Q: This conversation follows a nanobody against one target, replacement by replacement. The target's sequence is: MMAKRIQMSRQHPWRADNPDAVRVDRNTKWGNPFRVGVNAFNRANAVDQFREMVMRPGRSFGGFREQVRTDLAGRDLACWCPLDQPRHADVLLEIANS
The starting nanobody is: QVQLVESGGGLVQPGGSLRLSCAASGSIYEPVVSGWYRQAPGEQRESVASMNFLGRAYYADSVKGRFTISRDNAKNTVALQMNSLKPEDTAVYYCHAIFLEDLRFVEYWGQGTQVTVSS

Predicted starting complex, target first:
Amino acid sequence: MMAKRIQMSRQHPWRADNPDAVRVDRNTKWGNPFRVGVNAFNRANAVDQFREMVMRPGRSFGGFREQVRTDLAGRDLACWCPLDQPRHADVLLEIANS
Amino acid sequence: QVQLVESGGGLVQPGGSLRLSCAASGSIYEPVVSGWYRQAPGEQRESVASMNFLGRAYYADSVKGRFTISRDNAKNTVALQMNSLKPEDTAVYYCHAIFLEDLRFVEYWGQGTQVTVSS
């Protein structure tokens, strides 16, 4: 079964339903430093900036990509964003499982 | 241990201009994003302008068209050209940058420089 995004919720027990999911929201080291209204125009732009950043060739982001593969491969990724909207977790899933 | 140092603040009349500059030391890497925040007394700190690692700029609506963020060719500096200044722009302006350090994003702040716009 392919790794997927999980929507976090205060109203539903998402963690109990997904005990192996890893949080990737902004309160974790996996969070997107590009925030709407601060340094991004909208959610799609924030995700695009994250993708361009983490895909840069070189040792710094090469190390980041290797850490993503090590820690997140095969894991469902949890964040607050609705599943029908783009999110940086999609980029992390892509790196971790390719 | 990055250190950010601002310069260029001061007192100016409405309609005037100032140029802020921020120098980063202690890192050999380019920041992921750098920019400027401001805080007036009793207010929350707010983003003014930012520039990402590709040179793309973002501006708060209140300063768009009046302020321009740029990266100095001398490297490790970011500047804010502030034109058509208004009394509402009066604040302490802080340089801000985010770096990737040890596989995490780390924020750094300058100590701030005062900008006062008054007749």
What is this target, and where does the nanobody sit?

A: The target is a DUF4326 domain-containing protein from Actinomycetes. The site combines two helical stretches, roughly Asp48 to Met53 and Ser60 to Gln67, with loops carrying Lys29, Pro33, Phe34 and Val38 to Phe41. It is largely greasy, with charge at Asp48, Glu52, Arg56 and Lys29. Every structure and every outcome here is a model's prediction; no assay has measured any of it. Both chains are numbered sequentially.

Q: Which parts of the starting nanobody make contact?

A: All three binding loops (CDRs) do. In CDR1, Val32 touches target Phe34 and Met53. In CDR2, Phe53 lies against target Phe34, Glu52, Met53 and Arg56, while binder Arg56 forms a salt bridge with target Glu52. In CDR3, Leu100, Leu103 and Phe105 cover the helix around target Phe64, and Ile98 meets target Pro33.

Q: The first step is F105M, in CDR3. What happens?

A: Predicted affinity is lower, so Phe105 stays. Phe105 touches target Pro33, Met53 and Phe64; Met105 keeps only Met53. Binder Val33 picks up target Phe34, which doesn't make up the difference. Probably the flexible methionine covers this greasy patch less well than an aromatic ring.

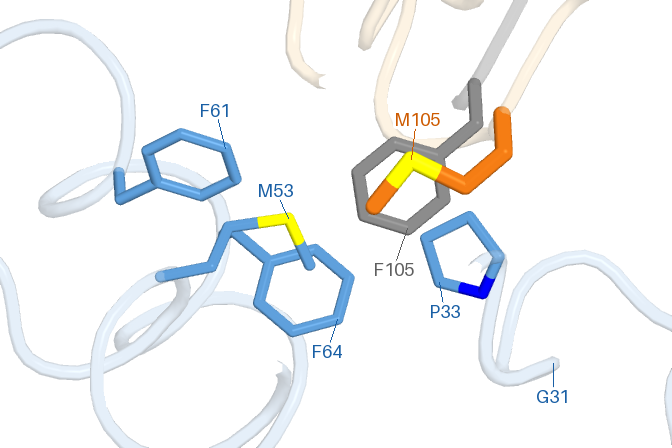
F105M, with the old side chain in gray, the new one in orange and target residues including Pro33, Met53 and Phe64 in blue. The close-ups each come from a single predicted structure, whose polar contacts are dashed; the text follows the consensus of the predictions, so the two can differ.

Q: Next, four replacements together: V33A in CDR1, L54R and Y58F in CDR2, and L103N in CDR3?

A: The combination is expected to be a stronger binder, and all four join the running best. Arg54 adds a salt bridge to target Glu52, which Leu54 only touched. Phe58 keeps Tyr58's contacts with target Asn39, Ala40 and Phe41. Asn103 gives up target Gly63 and Gln67 but hydrogen-bonds to the backbone of Phe64. Residue 33 makes only slight contact either way. Nothing here separates the four contributions.

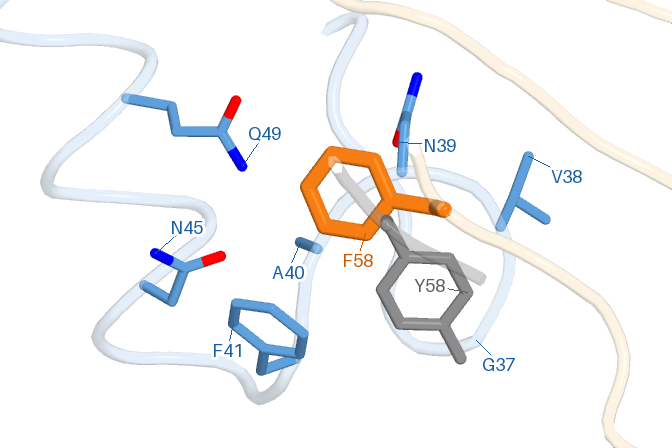
Y58F, with target residues including Asn39, Ala40 and Phe41.

Q: On that running best, F53R in CDR2?

A: It is expected to be a weaker binder, and Phe53 stays. Phe53 rests on target Phe34, Glu52, Met53 and Arg56. Arg53 has only faint contact with target Arg56, Ser60 and Phe61. A likely reason is that a positive charge suits neither the greasy residues nor the target's own arginine.

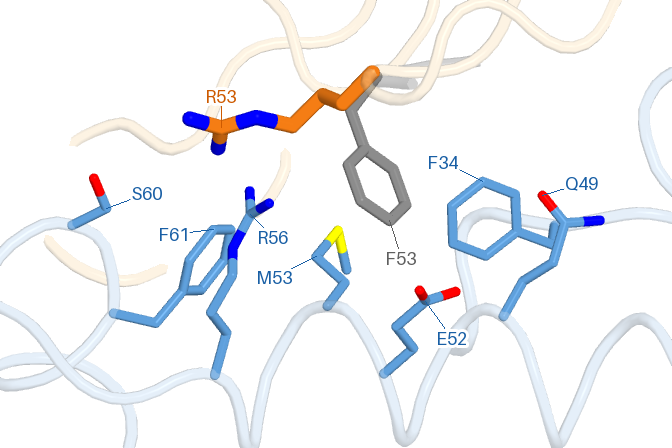
F53R, with target residues including Phe34, Glu52, Met53 and Arg56.

Q: F58Y, which restores the starting residue in CDR2?

A: Predicted affinity is essentially unchanged, and Phe58 stays. Both rings touch target Asn39, Ala40 and Phe41, so the tyrosine's extra hydroxyl seems to matter little. Binder Tyr29 gains contact with target Ser60, without visible benefit.

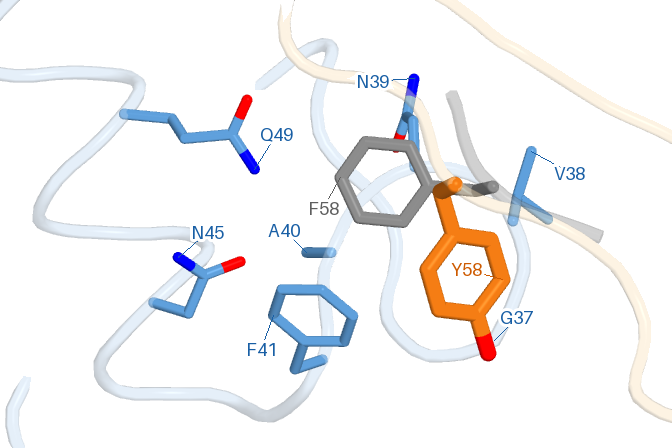
F58Y, with target residues including Asn39, Ala40 and Phe41.

Q: V32W in CDR1, R56Y in CDR2 and N103V in CDR3, together?

A: Predicted affinity is far lower, and none is kept. Beforehand, Val32 touches target Met53, binder Arg56 touches target Phe41, and Asn103 bonds to the backbone of target Phe64. Afterwards the model finds no placement it trusts, so there are no new contacts to read and no way to tell which replacement does the harm.

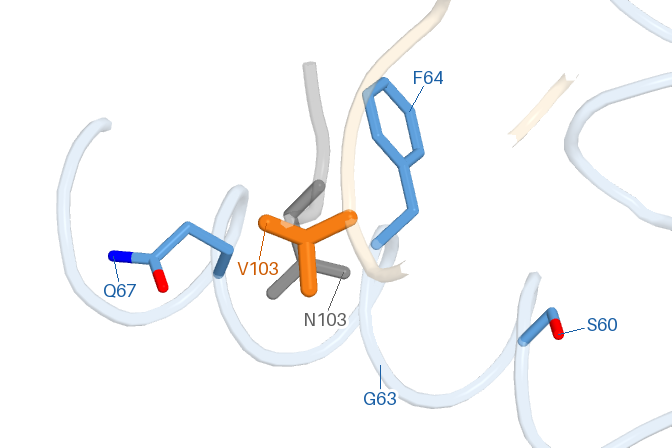
N103V, with target residues Ser60, Gly63, Phe64 and Gln67.

Q: R54P and F58S in CDR2, with I98V in CDR3?

A: This trio is expected to be a far weaker binder, and the running best stands. Pro54 loses the salt bridge to target Glu52, Ser58 keeps only Phe41 of its three neighbors, and Val98 hardly reaches target Pro33. Binder Phe53 also loses target Phe34 and Glu52. A small polar serine probably suits the greasy spot at 58 poorly, but the three effects can't be separated.

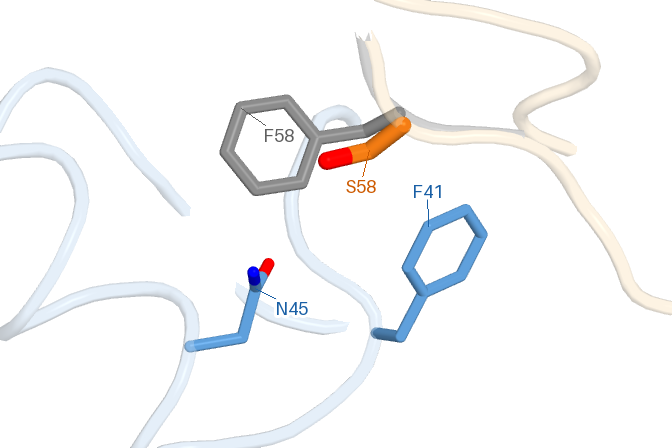
F58S, with the old binder laid onto the new pose and target residues Phe41 and Asn45.

Q: R54A, alone, in CDR2?

A: Predicted affinity is higher, and Ala54 joins the running best. That is surprising from the contacts: Arg54 has a salt bridge to target Glu52, while Ala54 only grazes that residue. The contacts don't explain the gain. They do show that a visible salt bridge is no guarantee of a better prediction.

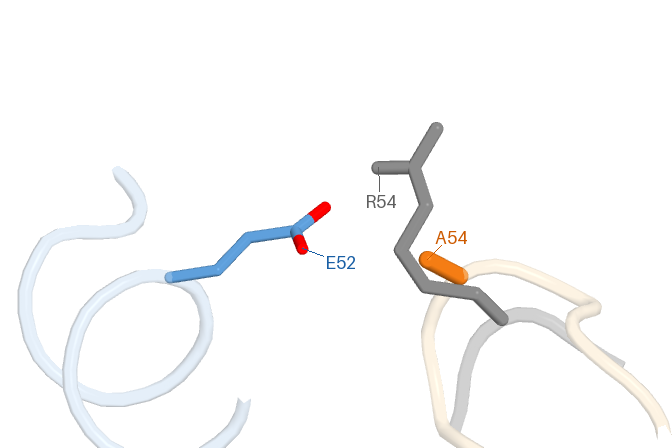
R54A, with target residue Glu52.

Q: F53S in CDR2?

A: It is expected to be a weaker binder, so Phe53 stays. Ser53 hydrogen-bonds to target Arg56 but gives up the packing against Phe34, Glu52 and Met53. Binder Asn52 gains target Phe34, while Val32 loses Pro33. One polar bond probably can't replace that much greasy contact.

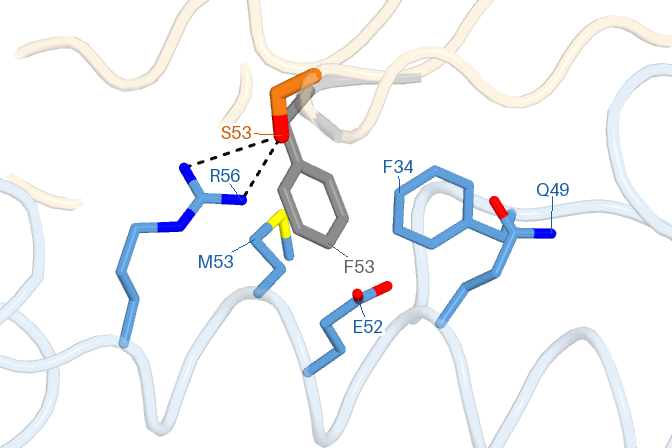
F53S, with target residues including Phe34, Glu52, Met53 and Arg56.

Q: V32A in CDR1?

A: Predicted affinity is lower, and Val32 stays. Val32 touches target Pro33, Phe34 and Met53; Ala32 has only weak contact with the last two. Binder Phe105 also loses target Phe50. The smaller side chain likely leaves the greasy patch less well covered.

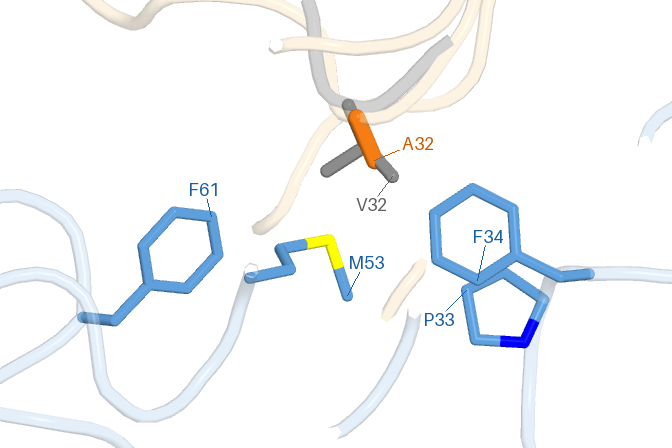
V32A, with target residues Pro33, Phe34, Met53 and Phe61.

Q: I28T, P31Y and A33V in CDR1, with A54L in CDR2?

A: Predicted affinity barely moves, and the running best is kept. Residue 28 has no steady contact before or after. Tyr31 lightly meets target Arg56, Val33 adds a faint touch on Phe34, and Leu54 packs against Glu52. These small gains bring no net benefit, though opposing effects could be hidden within the group.

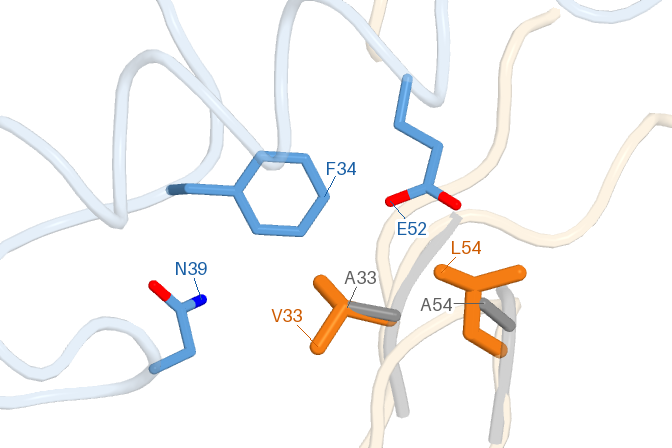
A33V and A54L, with target residues Phe34, Asn39 and Glu52.

Q: V32R in CDR1, with I98L and F105P in CDR3?

A: The combination is expected to be a far weaker binder, and none is carried forward. All three positions normally touch target Pro33, and Val32 and Phe105 also share Met53. The model offers no trustworthy placement for the new version. Putting a charge at 32 and removing the ring at 105 both look unfavorable for a greasy patch, but the blame can't be divided.

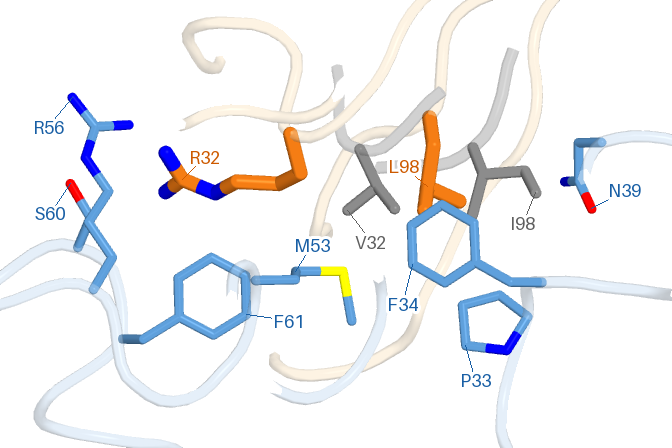
V32R and I98L, with target residues including Pro33, Phe34 and Met53.

Q: P31L in CDR1?

A: Predicted affinity is higher, and Leu31 joins the running best. Neither the proline nor the leucine has a steady contact with the target, so the contacts give no reason. An effect on the loop's own shape is possible, but nothing here shows it.

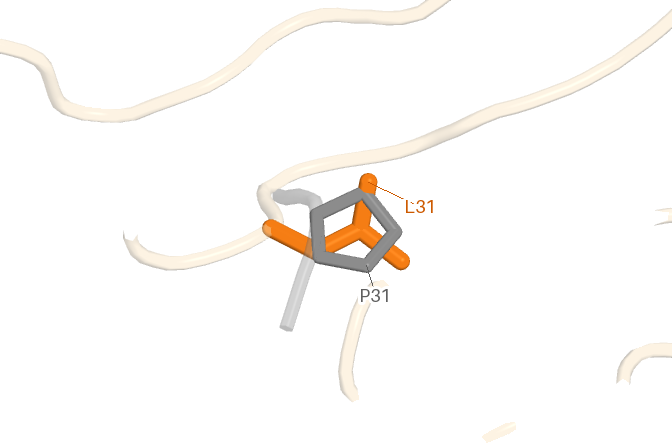
P31L, with no target residue close enough to be drawn.

Q: E30K and V32A in CDR1, with N103W and R104Y in CDR3?

A: Predicted affinity is far lower, and the running best stands. Lys30 keeps a hydrogen bond at target Ser60 but loses the packing on Ser60 and Phe61. Ala32 keeps only Met53. Trp103 loses Asn103's hydrogen bonds to Gln67 and to the backbone of Phe64. Tyr104 removes a positive charge sitting near target Lys29, which ought to help, yet any such benefit is swamped. V32A is already unfavorable alone; the other three remain unresolved.

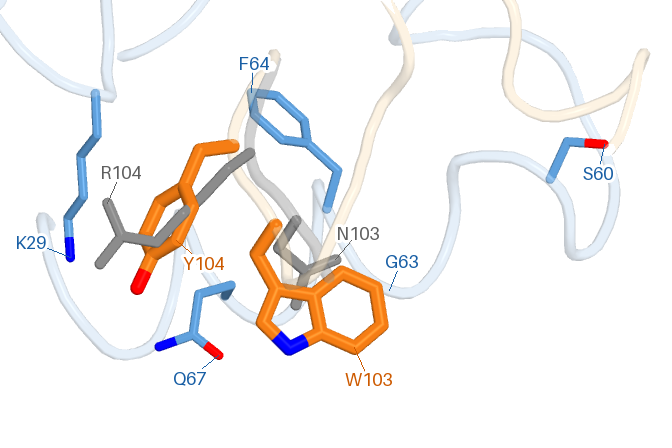
N103W and R104Y, with target residues including Lys29, Phe64 and Gln67.

Q: F105M again, now on the updated running best?

A: It is expected to be a far weaker binder, a larger drop than at the first attempt. Met105 keeps target Met53 and Phe64 but loses Pro33 and Phe50, and binder Val32 loses Phe34. The same inference holds: the aromatic ring probably covers this surface better. Phe105 stays.

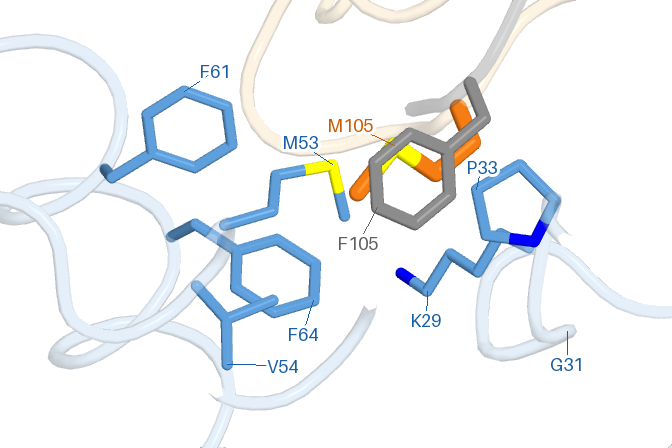
F105M on the later design, with target residues including Pro33, Met53 and Phe64.

Q: A33S in CDR1, S50E and N52S in CDR2, and F105Y in CDR3?

A: Predicted affinity is far lower, and all four are dropped. Before the change, Ser50 bonds to the backbone of target Val38, Asn52 bonds to Gln49, and Phe105 covers Pro33, Phe50, Met53 and Phe64. Afterwards no placement is trustworthy, so the culprit stays unknown.

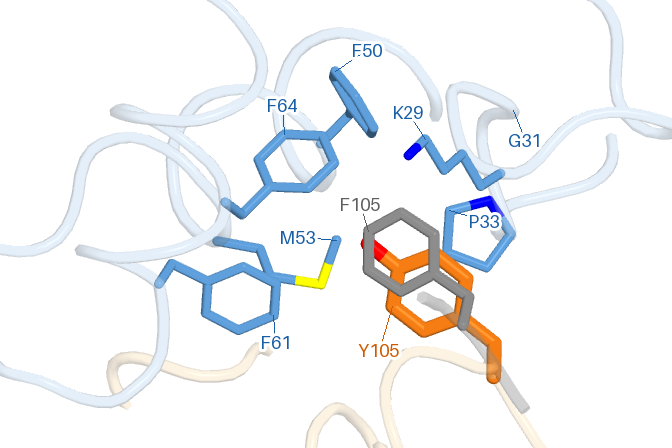
F105Y, with target residues including Pro33, Phe50, Met53 and Phe64.

Q: N52M and F53Y in CDR2, with N103D in CDR3?

A: The trio is expected to be a far weaker binder and isn't kept. Met52 trades its hydrogen bond to target Gln49 for packing on Asn39, Phe41 and Gln49. Tyr53 loses Phe34's neighbor Arg56 as a packing partner but hydrogen-bonds to it, and its backbone bonds to Gln49. Asp103 keeps the bond to the backbone of Phe64 but loses Gln67. Several contacts are gained, so the tally alone doesn't account for the size of the drop.

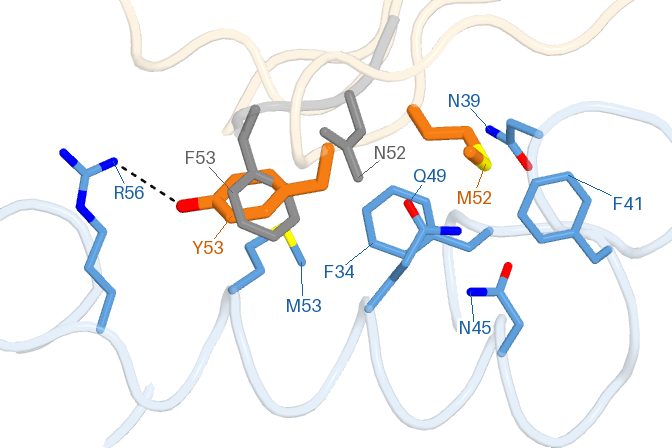
F53Y and N52M, with target residues including Phe34, Phe41, Gln49 and Arg56.

Q: E30G in CDR1, with F53V and A57P in CDR2?

A: Predicted affinity is higher, and all three join the running best. Gly30 gives up Glu30's hydrogen bond to target Ser60, and Val53 keeps only Arg56 of Phe53's four partners. Pro57 gains a light touch on Phe41, and binder Asn52 gains Phe34. Contacts are lost as well as gained, so they don't explain the result, and the credit is shared.

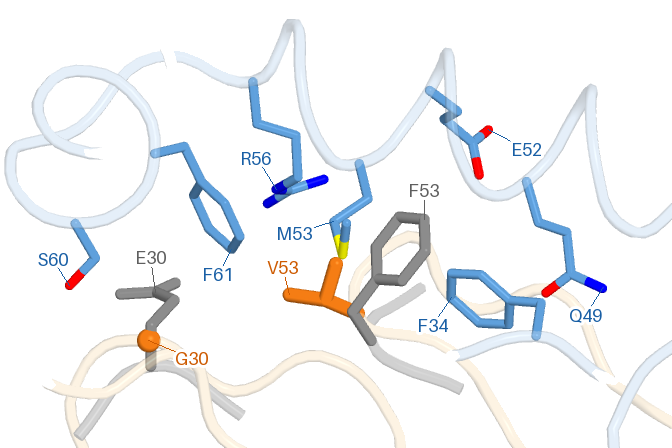
F53V and E30G, with target residues including Phe34, Met53, Arg56 and Ser60.

Q: Where does that leave the design?

A: That is the last step, and its product is the overall best, expected to be a far stronger binder than the start. It carries E30G, P31L, V33A, F53V, L54A, A57P, Y58F and L103N. Its sequence is: QVQLVESGGGLVQPGGSLRLSCAASGSIYGLVASGWYRQAPGEQRESVASMNVAGRPFYADSVKGRFTISRDNAKNTVALQMNSLKPEDTAVYYCHAIFLEDNRFVEYWGQGTQVTVSS

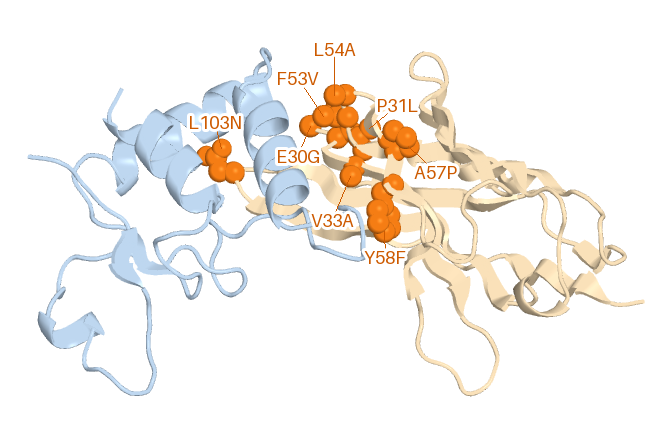
The whole final complex, with the target in pale blue, the binder in pale orange and the side chains that differ from the start as orange spheres.

Q: What does this target want from a binder?

A: The predictions favor a greasy core. Phe105 is the clearest case: methionine does worse both times, and tyrosine and proline appear only in failing groups. Position 32 favors valine; alanine alone is worse, and tryptophan and arginine fail only in company. Ile98 and Leu100 also cover greasy surface, though leucine 100 is never varied and 98 is never tested alone.

In CDR2, position 58 wants an aromatic ring, phenylalanine or tyrosine alike. Position 53 disfavors arginine and serine, while valine is accepted alongside Gly30 and Pro57. Alanine at 54 beats arginine, so chasing target Glu52 from there isn't favored. Binder Arg56 already forms salt bridges with target Asp48 and Glu52 in the final model.

Polar side chains seem useful at the edges: Asn52 bonds to target Gln49 and Glu52, and Asn103 to Gln67 and the backbone of Phe64. Their replacements fail only in groups, so that advice is tentative. Leu31 helps without touching the target. What to avoid, then, is charge or lost bulk in the greasy core, and judging a replacement by its contacts alone.